# Editing a nanobody against a bacterial DUF1016 protein

The target is a bacterial DUF1016 domain-containing protein.

Target sequence: MCQITVLIFEPVLQNDNLLVNVVLQSKLAQETLKAPYNFDFLTMREDYDERDLEDELTKHITQLLLELSKGFSFCGRQVELVVSGTSYRIDMLFYHIRLKCYVVVELKTHAFQPEYVGKLNFYVTAVDKLLKQEEDNPAIGLLICKTKDETKVEWAFNGINKPLGVAAYEINSPPL

Starting nanobody, numbered sequentially along the chain: EVQLVESGGGLVQAGGSLRLSCVASGIKSDPIASAWYRQPPGNERDWVATIRWLFLVFADSVKGRFTVSRDNAKNTLYLQMNSLEPEDTATYYCWDFYPAIWGQGTLVTVSS

All structures and outcomes here are computed, not measured by experiment.

Step 1. The starting nanobody is the first template, and the edit is T50G, in CDR2. Predicted binding to the target is sharply reduced. In the template, T50 rests against target C75 and hydrogen-bonds to its backbone. Glycine has no side chain for either job, and the variant cannot be placed reliably on the target.

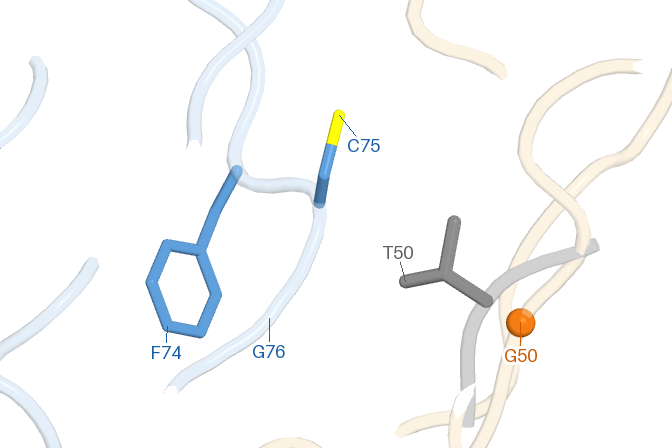
T50G laid onto the template's pose near target F74, C75 and G76, with the old side chain gray, the new one orange and target residues blue. Throughout, dashed lines are the polar contacts of just the one model drawn; the description keeps to bonds found in a majority of the models.

Step 2. The way I see it, T50A is a large loss for predicted binding. Alanine offers target C75 a methyl group but has no hydroxyl to bond with its backbone. No dependable binding arrangement emerges, which suggests that a little nonpolar contact is not enough here.

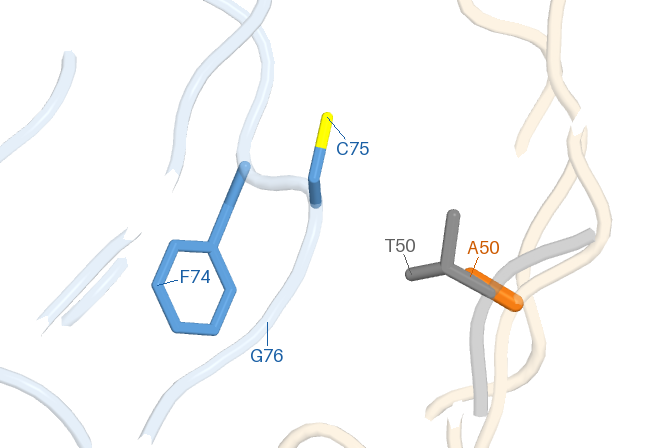
T50A laid onto the template's pose, beside target F74, C75 and G76.

Step 3. T50N is expected to make the nanobody a far looser binder than the template. Asparagine can form hydrogen bonds, yet the modelled complex is uncertain. Its amide sits farther out than threonine's hydroxyl, so it may be poorly placed for the backbone of target C75.

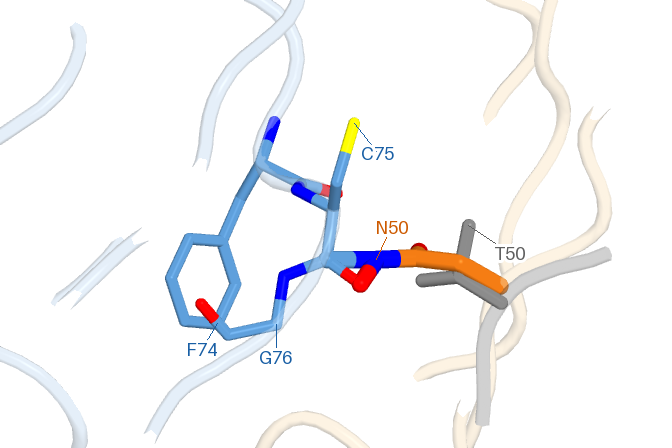
T50N with target F74, C75 and G76.

Step 4. Judged against the template, the T50V variant's predicted hold on the target is much looser. Valine has nearly threonine's shape, with a methyl replacing the hydroxyl, and still yields no trustworthy pose. This points to the hydrogen bond with the backbone of target C75 as something shape alone cannot replace.

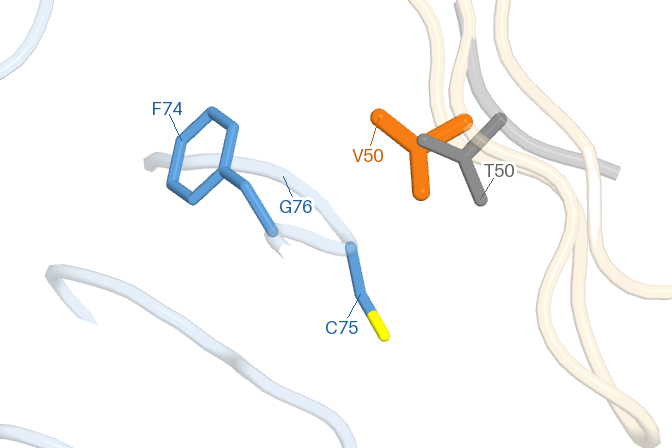
T50V laid onto the template's pose, near target F74, C75 and G76.

Step 5. Computed binding after R52N, also in CDR2, is greatly reduced. R52 lies against target Y95, hydrogen-bonds to target Y102 and forms a salt bridge with target D136. Shorter and neutral, asparagine probably cannot serve these partners, and the variant's position on the target is left unresolved.

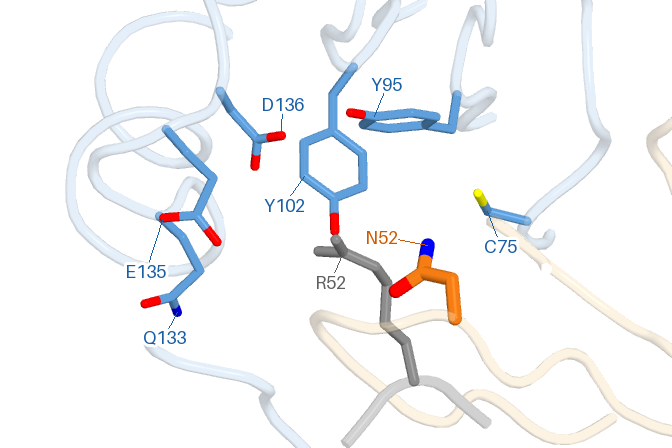
R52N with target residues including Y95, Y102 and D136.

Step 6. I read I32S, in CDR1, as a gain for predicted binding. Neither isoleucine nor serine touches the target steadily, so direct contacts do not explain the result. A smaller, polar residue may let neighboring loops settle differently, though that is conjecture. The I32S variant becomes the template.

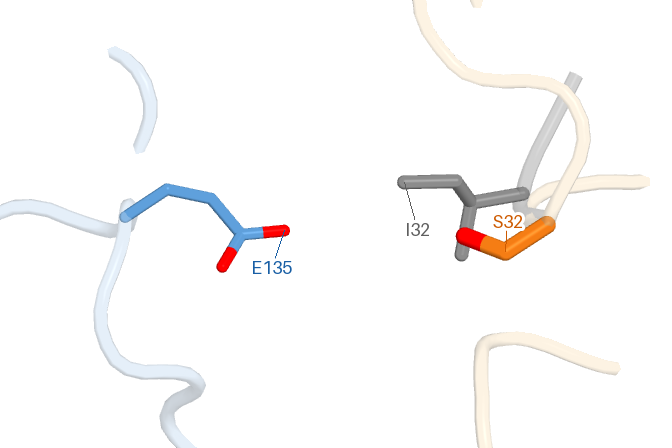
I32S with target E135.

Step 7. R52P is predicted to give a much looser binder than the new template. Here R52 hydrogen-bonds to both Y95 and Y102 of the target, still leaning on Y95 and pairing with D136. Proline offers no charge or hydrogen-bond donor and also constrains the backbone, any of which could explain why no convincing complex appears.

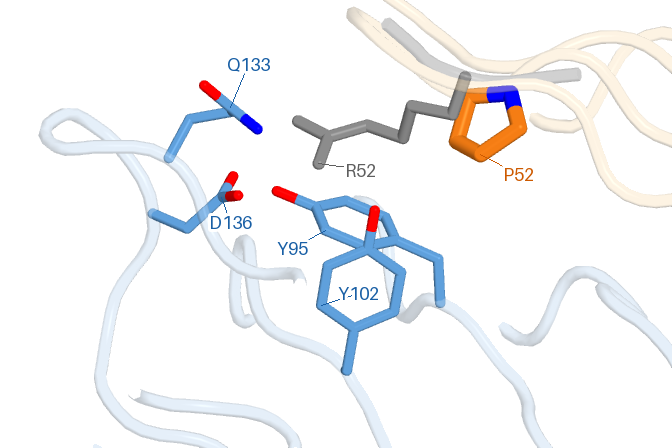
R52P with target Y95, Y102, Q133 and D136.

Step 8. With R52N, now tried alongside I32S, the modelled hold on the target is far looser than the template's. As in step 5, the variant has no reliable placement. S32 apparently cannot make up for losing arginine's links to target Y95, Y102 and D136.

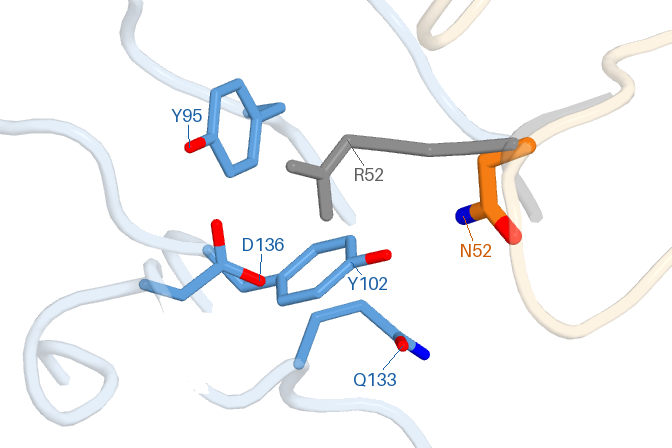
R52N laid onto the template's pose, near target Y95, Y102, Q133 and D136.

Step 9. Predicted binding after V57I, in CDR2, is sharply reduced. V57 only grazes target C75 and V79, whereas isoleucine, one carbon larger, sits against V79. That contact does not explain so large a loss, although the extra bulk could disturb nearby packing.

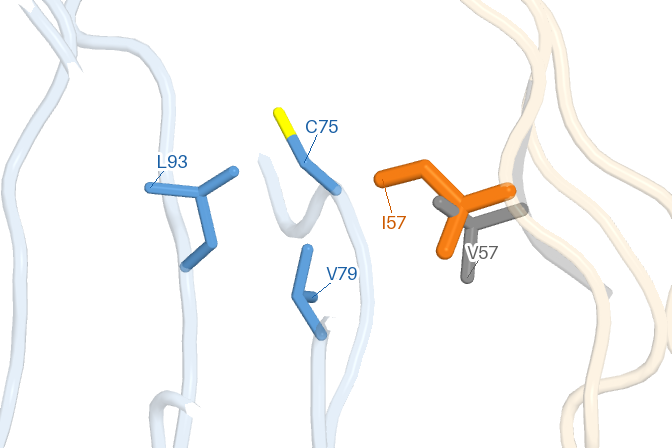
V57I with target C75, V79 and L93.

Step 10. As I see it, T50G on the I32S template is a heavy loss for computed binding. In this template, T50 hydrogen-bonds to the backbone of both target F74 and C75. Glycine again leaves the complex ill-defined, consistent with threonine anchoring the nanobody to this target strand.

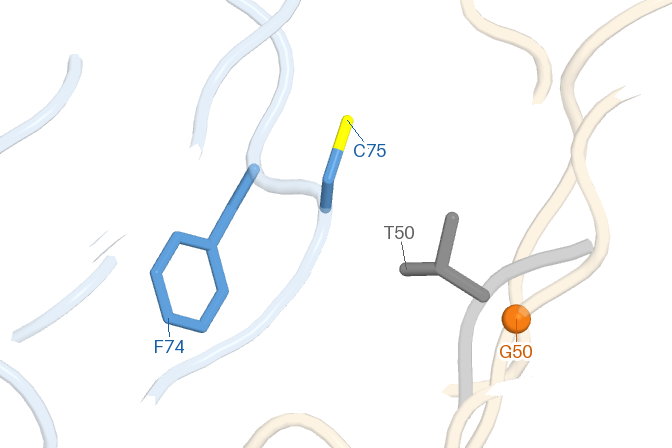
T50G laid onto the template's pose, beside target F74 and C75.

Step 11. F55G, in CDR2, is expected to make the nanobody a far looser binder than the template. The F55 ring covers a hydrophobic patch formed by target C75, V79 and L93, in strands, and L131, in a helix. With glycine there is no dependable pose, plausibly because the patch goes uncovered and the loop grows more flexible.

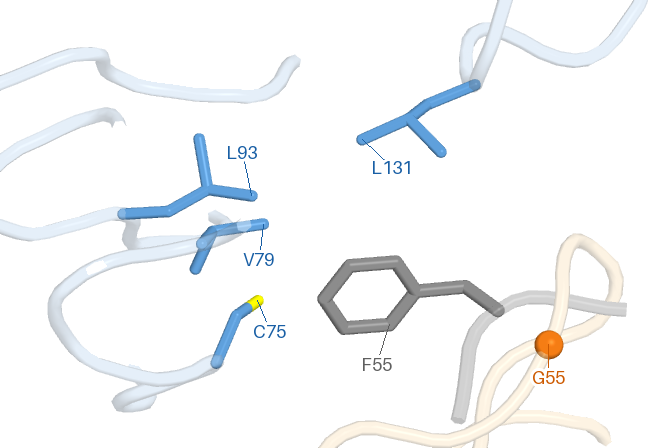
F55G laid onto the template's pose, with target C75, V79, L93 and L131.

Step 12. Judged against the template, the W53Y variant's predicted hold is firmer. W53, in CDR2, rests on Q133 in a target loop. Tyrosine keeps that contact and adds a hydrogen bond to target E135, so a ring tipped with a hydroxyl seems to suit this polar loop. The template now carries I32S+W53Y.

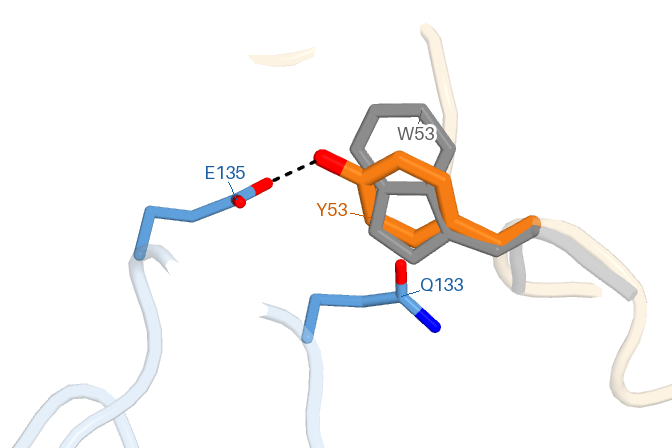
W53Y with target Q133 and E135.

Step 13. Modelled binding after V57F is reduced. Where valine merely brushes target C75, G76 and V79, phenylalanine presses on C75, V79 and L93. However, the nanobody's F55 loses its contacts with those same residues. The rings appear to compete for one patch, a reminder to check what a new contact displaces.

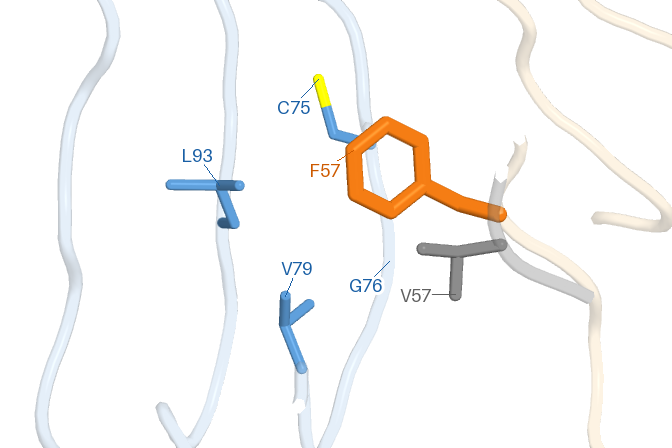
V57F with target C75, G76, V79 and L93.

Step 14. To my eye, A100Q, in CDR3, is a gain for predicted binding. Alanine hardly reaches target I97. Glutamine lies against target G71 and I97, and hydrogen-bonds to target S73 and the backbone of G71 and F72. Its longer side chain probably bridges a gap, delivering an amide that can both donate and accept hydrogen bonds. The template becomes I32S+W53Y+A100Q.

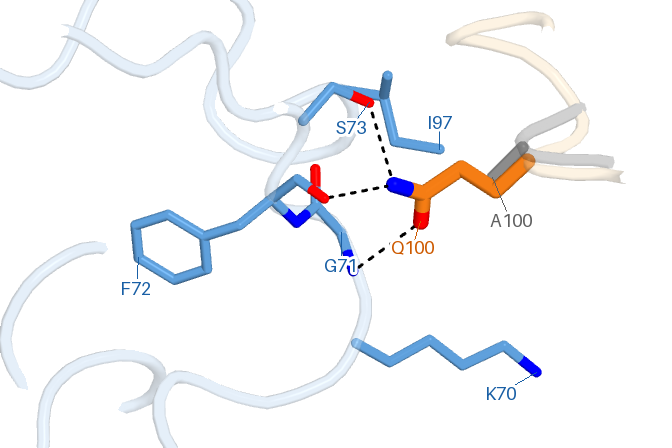
A100Q with target K70, G71, F72, S73 and I97.

Step 15. R52L is predicted to make the nanobody a much looser binder than the template. Leucine touches target Y102 but gives up the hydrogen bonds to Y95 and Y102 and the salt bridge with D136. Elsewhere in the nanobody, E44 loses its hydrogen bond to target H60, T50 its bond to the backbone of target F74, and F55 its contact with target C75. Arginine therefore seems to help seat the whole interface.

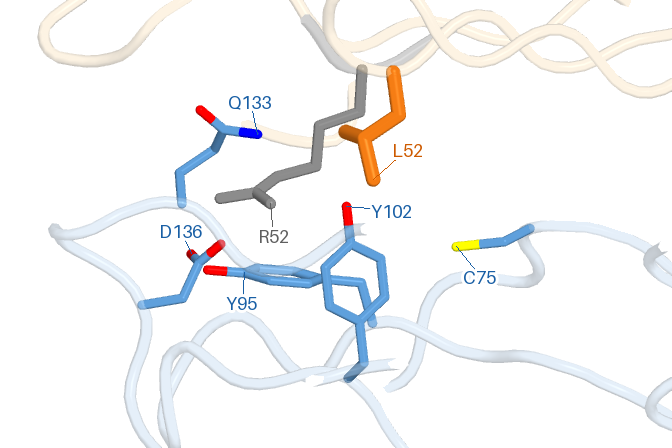
R52L with target C75, Y95, Y102, Q133 and D136.

The best design is I32S+W53Y+A100Q, which has a confidently modelled interface and is predicted to bind far better than the starting nanobody.

Final sequence: EVQLVESGGGLVQAGGSLRLSCVASGIKSDPSASAWYRQPPGNERDWVATIRYLFLVFADSVKGRFTVSRDNAKNTLYLQMNSLEPEDTATYYCWDFYPQIWGQGTLVTVSS

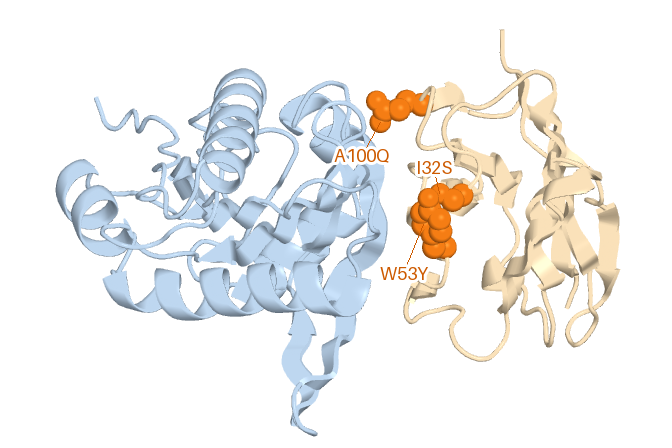
The whole final complex, with the target pale blue, the nanobody pale orange and the side chains changed by I32S+W53Y+A100Q as orange spheres.

The predictions favor a binder anchored by three CDR2 positions. Position 50 calls for threonine, whose hydroxyl can meet the target backbone at F74 and C75. Position 52 calls for arginine, with the reach and charge to engage target Y95, Y102 and D136. Position 55 appears to need a large hydrophobic side chain over target C75, V79, L93 and L131, although only glycine is compared with phenylalanine. The nanobody's Y37, E44, W47, W95, F97 and Y98 also contact the target, but their importance is untested.

Around that core, the predictions favor polar groups that add hydrogen bonds while preserving packing: tyrosine at 53 for target Q133 and E135, and glutamine at 100 for target G71 to S73. Serine is preferred to isoleucine at 32, for reasons that remain unclear. They argue against replacing T50 or R52, stripping the ring from F55, or putting anything bulkier than valine at 57.